Designing a minibinder against a DUF1016 family protein

The target is a DUF1016 family protein from Eubacteriales, possibly a single domain of it, and the binder is a helical protein of 86 residues.

Target sequence: MNDAIISLNWGIGKRLSVELTGNNKPEYGKKVVAEVSKRLEQEYGSGFDKTSISRMIKFYQEFPDFEKVATLSQQLTWSHFVEILPIQDELKRDFYAAMCMQENWSVRTLRERKKSMLYERTAISKKPEERKEE

Starting binder: MSDIAKFLLILLLILYIIAENQLEEGKSPKEVVKFLEKEIEEIEKTVKKYFEPEFTPEDRKIFEKIMKEIKKALKELKKEYEKEEQ

Co-folded model of the target and the binder:
Amino acid sequence: MNDAIISLNWGIGKRLSVELTGNNKPEYGKKVVAEVSKRLEQEYGSGFDKTSISRMIKFYQEFPDFEKVATLSQQLTWSHFVEILPIQDELKRDFYAAMCMQENWSVRTLRERKKSMLYERTAISKKPEERKEE
Amino acid sequence: MSDIAKFLLILLLILYIIAENQLEEGKSPKEVVKFLEKEIEEIEKTVKKYFEPEFTPEDRKIFEKIMKEIKKALKELKKEYEKEEQ
């Protein structure tokens, strides 16, 4: 169940994000995150190391609307989200997520389109008066 | 183990760790149980909305068993701290 994996990672991210940001005690939030990573990695393996847990927290922070996540997960796998999460610009993130949905891109295609800077080229092409003079 | 069982057990383990830390921070058992009840309800809603349409009969049995056991455990915890407050 691809939806189960994505939903789990989102749920983990949400719960831990609340622990990190929902009080004035950042040391307790960090302690909770470290303990979760340690216990989950012991029980379920390297998929729950600190890097993976941080990615899940970032996932919730960048995609806080679960309805949107549920819709995207109909076409996207966790690996697609892993490729999208490092993108800092929200419009660029949304662009690649939408393209993956619309065009049924594999993760490999997503990587290739990111590498070729498709978003930047498309943003430039939406100003044709500027491009025509080149 | 089915994917729904793994999903539930992992989230429950996280809630357990959070509950332990709430107690260490000085929250009362009553506050911790209320937190757990709210979070279990949210997990149940999420599973019913997004996962239940694709349940096999085995998935449904596992889900119902786990939810019943967690709710029973929370009820027993509630009884214990109510006795201590008397």

The site is mostly helical. Target Leu8, Ile12, Val32, Val36, Leu40, Tyr44 and Phe48 offer hydrophobic surface, alongside charged residues such as Arg15, Glu19, Glu35 and Arg39. All structures and outcomes here are predictions from a model of the complex, not measurements. Each mutant is made from, and compared with, the best design so far, and substitutions always refer to the binder.

1. Q: In the binder's first helix, Asn21 lies against target Val32 and Glu24 forms a salt bridge with target Lys31. What does N21A+E24K do? A: The mutant ranks about the same and is set aside. Ala21 touches target Tyr28, while Lys24 finds no steady partner, suggesting that the salt bridge is dispensable.

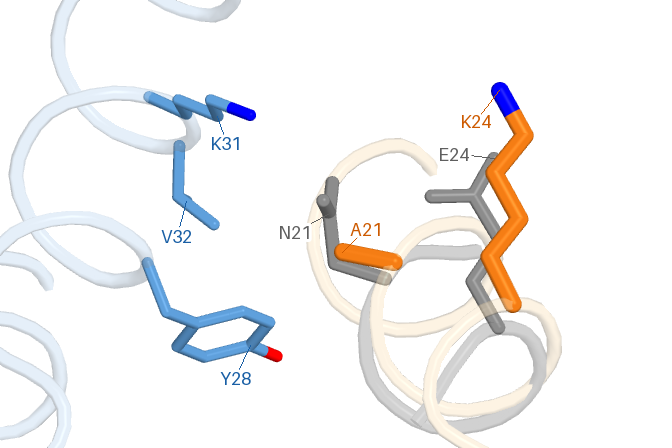
N21A+E24K near target Tyr28, Lys31 and Val32, with old side chains gray, new ones orange and target residues blue. Only one of the repeated predictions is pictured each time, with dashes for its possible hydrogen bonds; only those that persist from model to model count as bonds in the text.

2. Q: Binder Asp3 touches target Met1, Ile17 meets target Glu35, Val36 and Arg39, Phe35 meets target Arg15, and Tyr50 meets target Phe66 and Ala70. How does D3F+I17D+F35W+Y50R fare? A: It ranks far worse, and the model cannot place it confidently. Putting charges on hydrophobic contacts at 17 and 50 is a plausible cause, though no substitution is isolated.

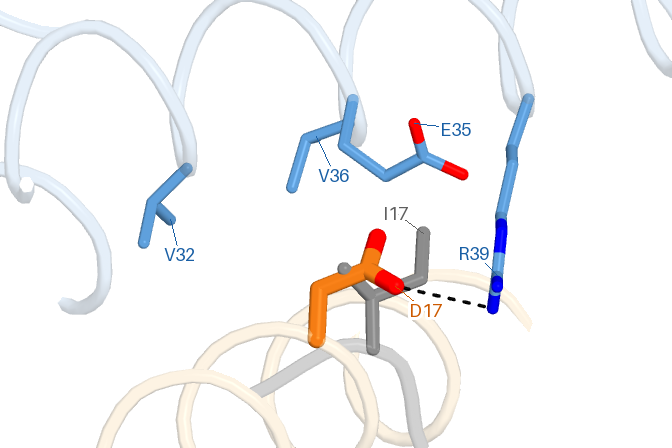
I17D beside target Val32, Glu35, Val36 and Arg39.

3. Q: Binder Tyr16 grazes target Arg39, next to Ile17 on target Glu35, Val36 and Arg39. What follows from Y16M+I17L? A: The design ranks worse. Met16 makes no steady contact, Leu17 loses target Arg39, and binder Ile14 loses target Leu40. Leucine's different branching may fit less well, but the loss of Tyr16 could also matter.

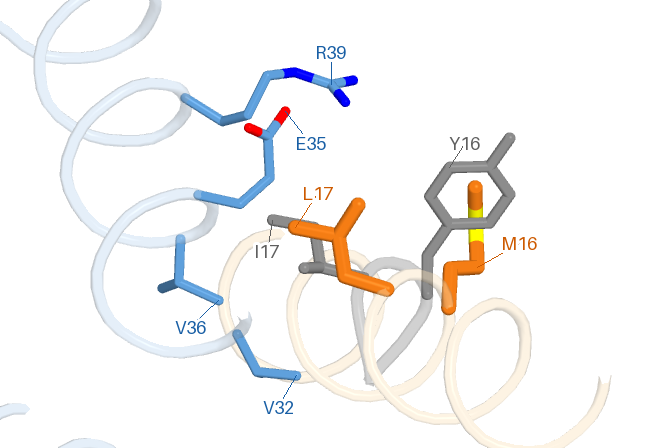
Y16M+I17L with target Val32, Glu35, Val36 and Arg39.

4. Q: Glu39, in the binder's second helix, leans on target Arg15 and pairs with its charge. What is the effect of E39D? A: The ranking hardly moves, and Glu39 stays. The shorter aspartate keeps both interactions, so either acid seems to serve.

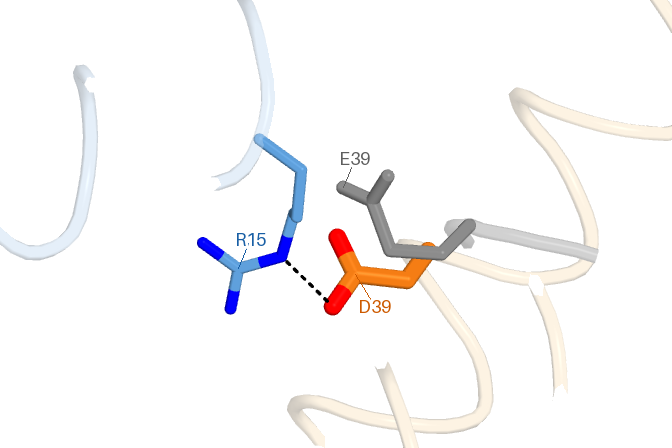
E39D next to target Arg15.

5. Q: Binder Phe7 rests on target Ser7 and Leu8, Asn21 on target Val32, and Tyr50 on target Phe66 and Ala70, while Gln22 has no steady partner. What about F7E+N21T+Q22F+Y50K? A: This mutant ranks far worse, with no reliable binding arrangement. Trading two interface rings for charged side chains may remove too much packing.

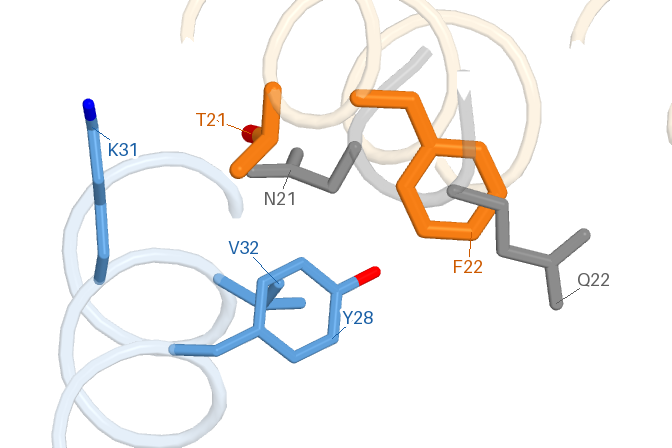
N21T and Q22F near target Tyr28, Lys31 and Val32.

6. Q: Binder Ile14 sits among target Ile12, Val36 and Leu40, and Leu15 brushes target Arg15. With Ile17 still on target Glu35, Val36 and Arg39, and Tyr50 on target Phe66 and Ala70, how does I14V+L15E+I17A+Y50Q rank? A: Far worse, and its placement is uncertain. Every substitution removes hydrophobic surface, and the combined loss is probably too great.

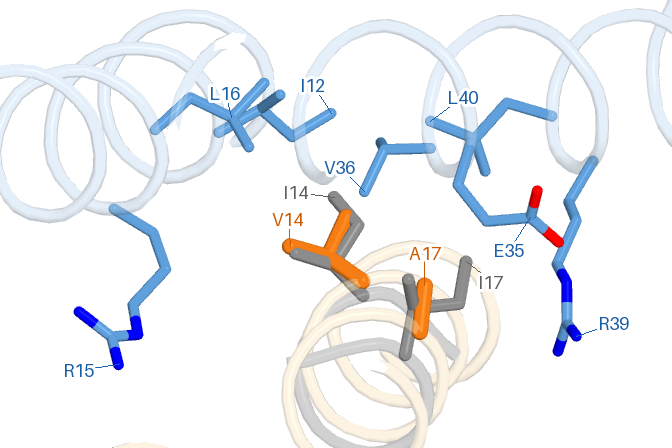
I14V and I17A facing target Ile12, Val36, Arg39 and Leu40.

7. Q: Binder Leu15, Glu20 and Glu42 lightly touch target Arg15, Arg39 and Lys14, respectively, and Ile17 holds its patch around target Val36. What does L15I+I17L+E20P+E42D do? A: No dependable complex emerges, and it ranks far worse. Proline is a likely suspect because it breaks backbone hydrogen bonding in the main contact helix.

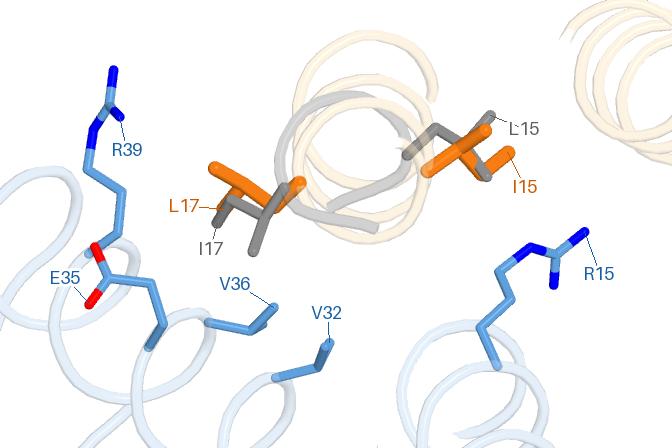
L15I and I17L with target Arg15, Glu35, Val36 and Arg39.

8. Q: Binder Asn21 touches target Val32. What happens with N21M alone? A: It ranks better and becomes the best design so far. Met21 spreads across target Lys31, Val32 and Glu35. Its long, flexible side chain probably covers both the valine and the carbon stems of the charged residues. The gain comes even though binder Glu24 loses its salt bridge.

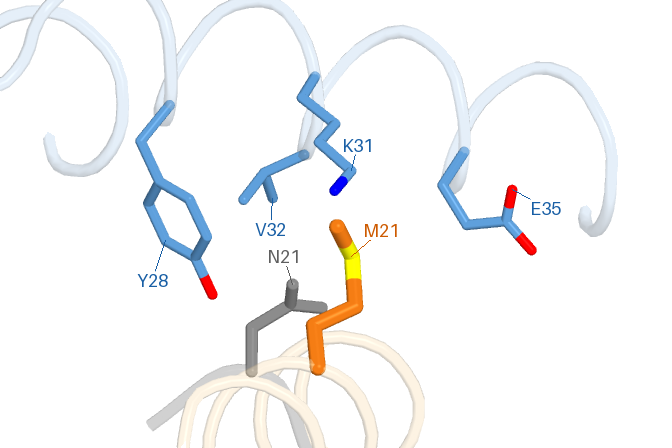
N21M beside target Tyr28, Lys31, Val32 and Glu35.

9. Q: Binder Ile14 nestles against target Ile12, Val36 and Leu40, and Glu20 now forms a salt bridge with target Arg39. How does I14W+E20Q fare? A: It ranks far worse and cannot be positioned with confidence. Tryptophan may be too bulky for this pocket, and glutamine gives up the charge pair, so either could be responsible.

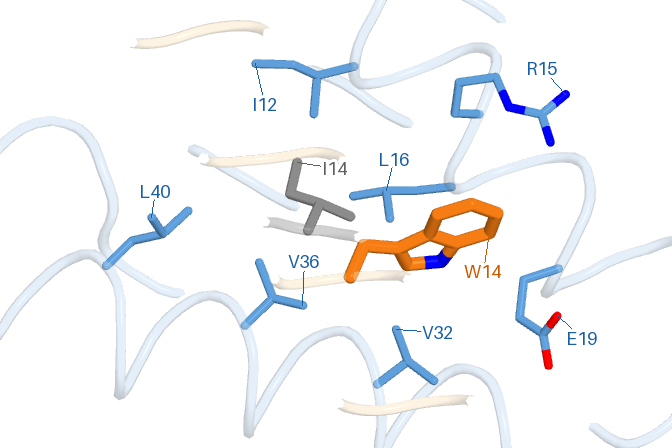
I14W among target Ile12, Leu16, Val36 and Leu40.

10. Q: Binder Ile17 spans target Glu35, Val36 and Arg39. What does I17A do by itself? A: The mutant ranks far worse. Ala17 reaches only target Arg39, leaving Glu35 and Val36 behind. This single substitution suggests that the isoleucine's hydrophobic bulk is central to the interface.

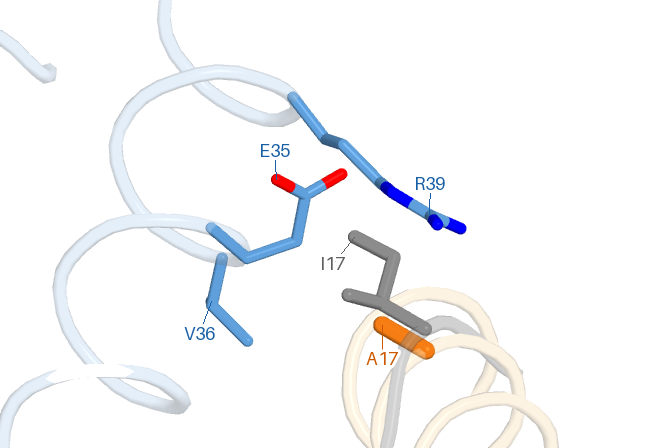
I17A opposite target Glu35, Val36 and Arg39.

11. Q: Binder Phe7 lies on target Leu8, and Ile14 on target Ile12, Val36 and Leu40. What comes of F7L+I14V? A: The pair ranks worse, and the binder shifts. Leu7 meets target Ile5 and Leu8, Val14 meets target Leu16 and Val36, and binder Ile10 loses target Leu8 and Tyr44. Shrinking both side chains together may let the helix slide from its seat.

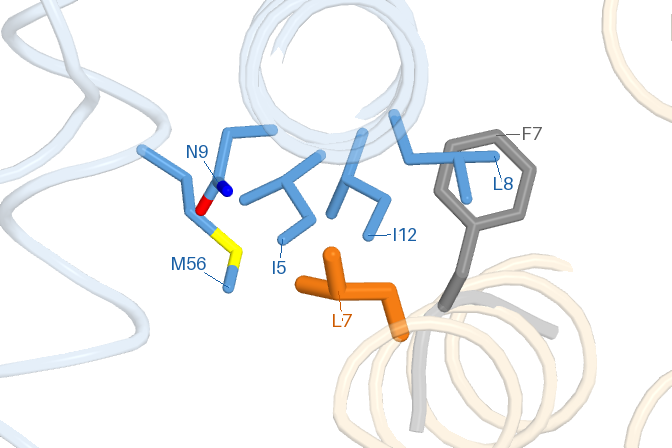
F7L with target Ile5, Leu8 and Ile12, the old binder overlaid on the new pose.

12. Q: Binder Leu13 contacts target Leu40, and Glu25 contacts target Tyr28. How does L13E+E25D rank? A: Far better, and both substitutions are kept. Glu13 still touches target Leu40 and adds a hydrogen bond to target Tyr44, despite the like charge of target Glu43 nearby. Asp25 keeps target Tyr28 and forms a salt bridge with target Lys25, while the backbone of binder Met21 hydrogen-bonds to that tyrosine. Polar links flanking the hydrophobic patch probably steady the helix, though the credit cannot be divided.

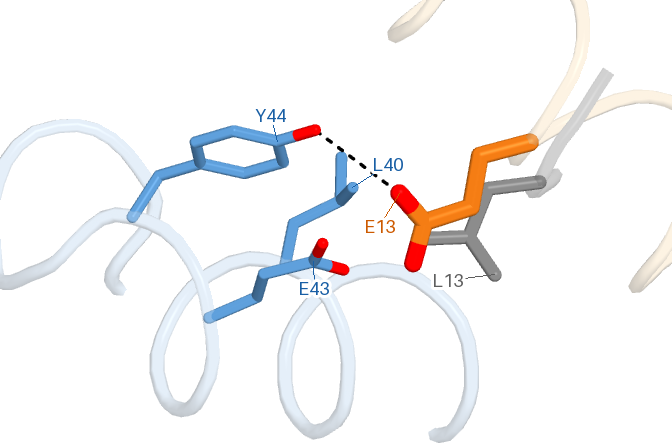
L13E near target Leu40, Glu43 and Tyr44.

13. Q: Lys27, in a binder loop, has no steady contact with the target. What does K27L do? A: It ranks far worse. Leu27 makes no contact either, but the backbone hydrogen bonds from binder Met21 and Gln22 to target Tyr28 disappear. The effect seems indirect, perhaps through the shape of the loop.

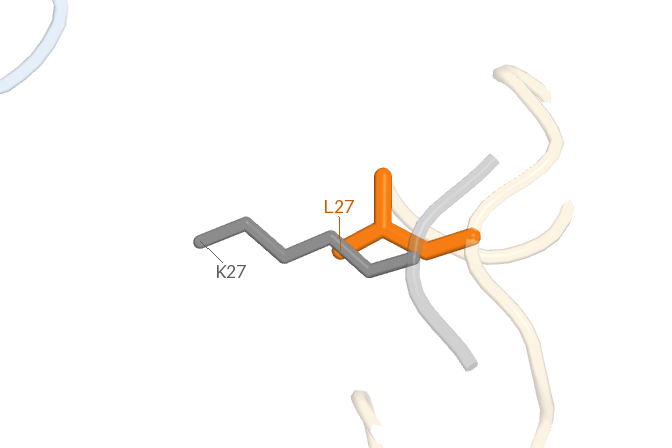
K27L, with no target residue close enough to draw.

14. Q: Binder Leu11 covers target Leu8, Gly11 and Ile12, Ile17 sits on the patch around target Val36, Ile18 touches target Glu19, and the Gln22 backbone bonds to target Tyr28. What about L11M+I17Y+I18V+Q22V? A: The result ranks far worse, with no trustworthy pose. Tyrosine may crowd position 17, but the other substitutions could contribute.

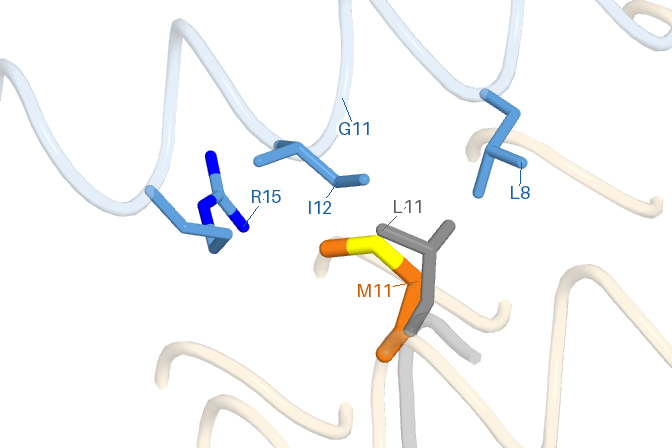
L11M beside target Leu8, Gly11, Ile12 and Arg15.

15. Q: Neither Lys27 nor Ile40 of the binder steadily touches the target. How does K27L+I40V fare? A: It ranks worse. Neither new side chain reaches the target, and the same backbone bonds to target Tyr28 vanish. The drop is smaller than with K27L alone, for reasons the contacts do not reveal.

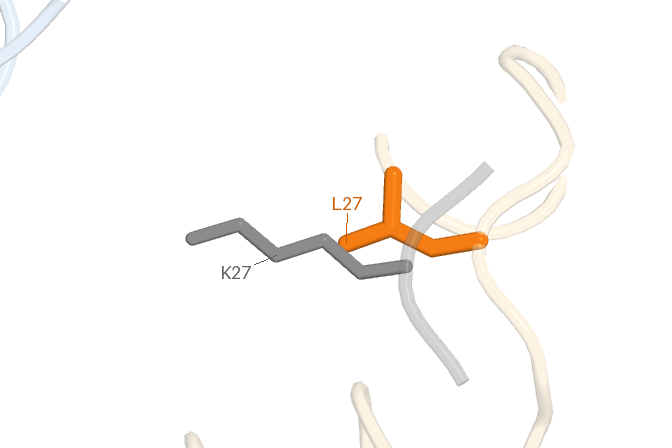
K27L in this mutant, with no target residue within drawing range.

16. Q: Binder Tyr16 skims target Arg39, Ile17 lies by target Val36, Ile18 meets target Glu19, and Met21 covers target Lys31, Val32 and Glu35. What does Y16D+I17E+I18K+M21I do? A: The mutant ranks far worse and its pose moves. Asp16 and Glu17 pair with target Arg39, and Lys18 with target Glu19, but Glu17 also approaches target Glu35, and Lys18 target Arg15. Ile21 touches only target Tyr28. The new salt bridges apparently cannot offset like-charge repulsion and lost packing.

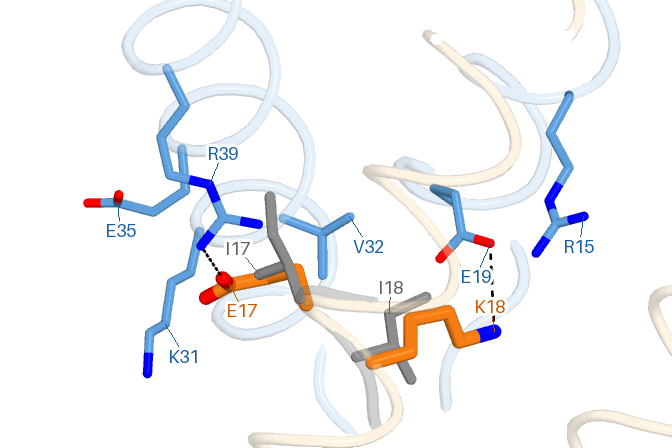
I17E and I18K with target Arg15, Glu19, Glu35 and Arg39, the old binder overlaid on the new pose.

17. Q: Binder Leu11 rests on target Leu8, Gly11 and Ile12, and Ile14 on target Ile12, Val36 and Leu40. Gln22 bonds to target Tyr28 through its backbone, and Leu74, in the third helix, has no steady target contact. What follows from L11S+I14V+Q22R+L74V? A: It ranks better, and all four are carried forward. Ser11 only grazes target Leu8, Val14 keeps target Ile12 and Leu40, and Val74 stays clear. Arg22 retains the backbone bond and adds a salt bridge with target Glu19, while binder Leu15 and Ile18 settle onto target Arg15. These gains may outweigh the lost bulk. Valine at 14 also appears in mutants that rank worse, so its value is uncertain.

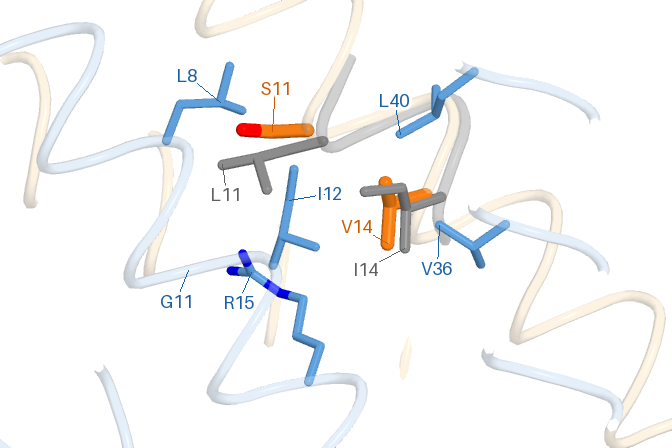
L11S and I14V facing target Leu8, Ile12, Val36 and Leu40.

18. Q: Binder Ile10 contacts target Leu8, Leu40, Tyr44 and Phe48, Leu15 contacts target Arg15, Tyr16 brushes target Arg39, and Phe51 covers target Asp3, Ala4 and Ser7. How does I10E+L15G+Y16I+F51K rank? A: Far worse. Glu10 keeps only the target's aromatic rings, Gly15 scarcely reaches target Arg15, and Ile16 and Lys51 have no steady partners. Lost hydrophobic packing is the likely cause, and glycine may also loosen the helix.

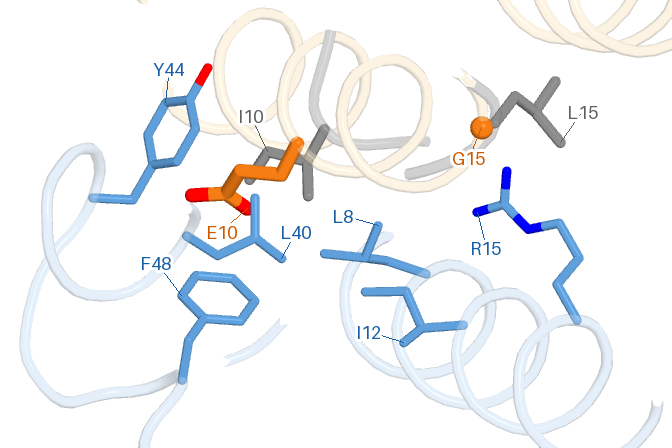
I10E and L15G with target Leu8, Arg15, Leu40, Tyr44 and Phe48.

19. Q: Glu54, in a binder loop, makes no steady target contact. What does E54R do? A: The ranking is essentially unchanged, so Glu54 remains. Arg54 touches target Met1 and forms a salt bridge with target Asp3, but such a peripheral pair probably adds little in competition with water.

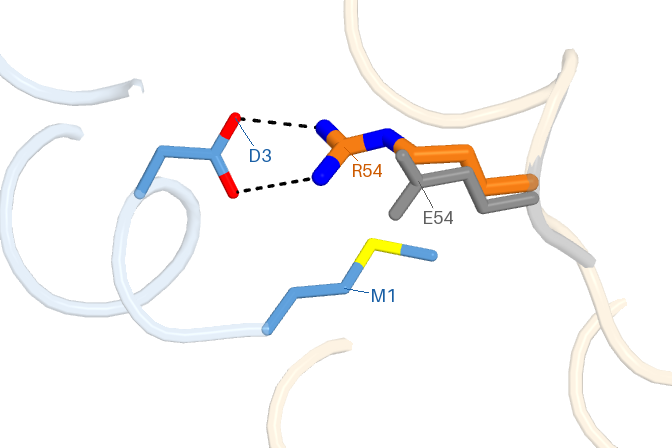
E54R next to target Met1 and Asp3.

The best design overall is mutant 17, which carries L11S+L13E+I14V+N21M+Q22R+E25D+L74V. It ranks far better than the start and has a confidently predicted interface.

Final binder: MSDIAKFLLISLEVLYIIAEMRLEDGKSPKEVVKFLEKEIEEIEKTVKKYFEPEFTPEDRKIFEKIMKEIKKAVKELKKEYEKEEQ

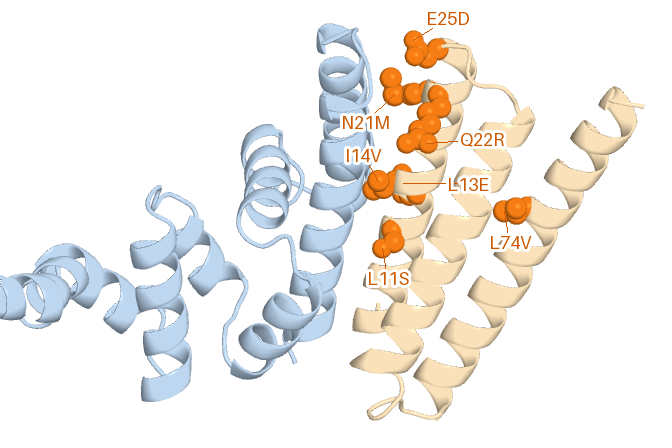
The final complex, with the target pale blue, the binder pale orange and side chains that differ from the start as orange spheres.

The predictions favor a hydrophobic stripe along the binder's first helix: Phe7 on target Leu8, Ile10 reaching target Leu40, Tyr44 and Phe48, a modest branched side chain at 14, Ile17 on target Val36, and Met21 across target Val32. Single substitutions make the case for 17 and 21 the strongest. Around this stripe they favor acids at 13, 20 and 25, near target Tyr44, Arg39 and Lys25, and arginine at 22 facing target Glu19, although these are tested only in combinations. The second helix supplies an acid at 39 for target Arg15, Tyr50 for target Phe66 and Ala70, and Phe51 for target Ala4 and Ser7.

The predictions argue against alanine at 17 and leucine in place of loop Lys27. Less directly, they disfavor charges within the hydrophobic stripe, large rings at 14 or 17, proline or glycine in the first helix, and replacing the aromatic residues at 7, 50 and 51.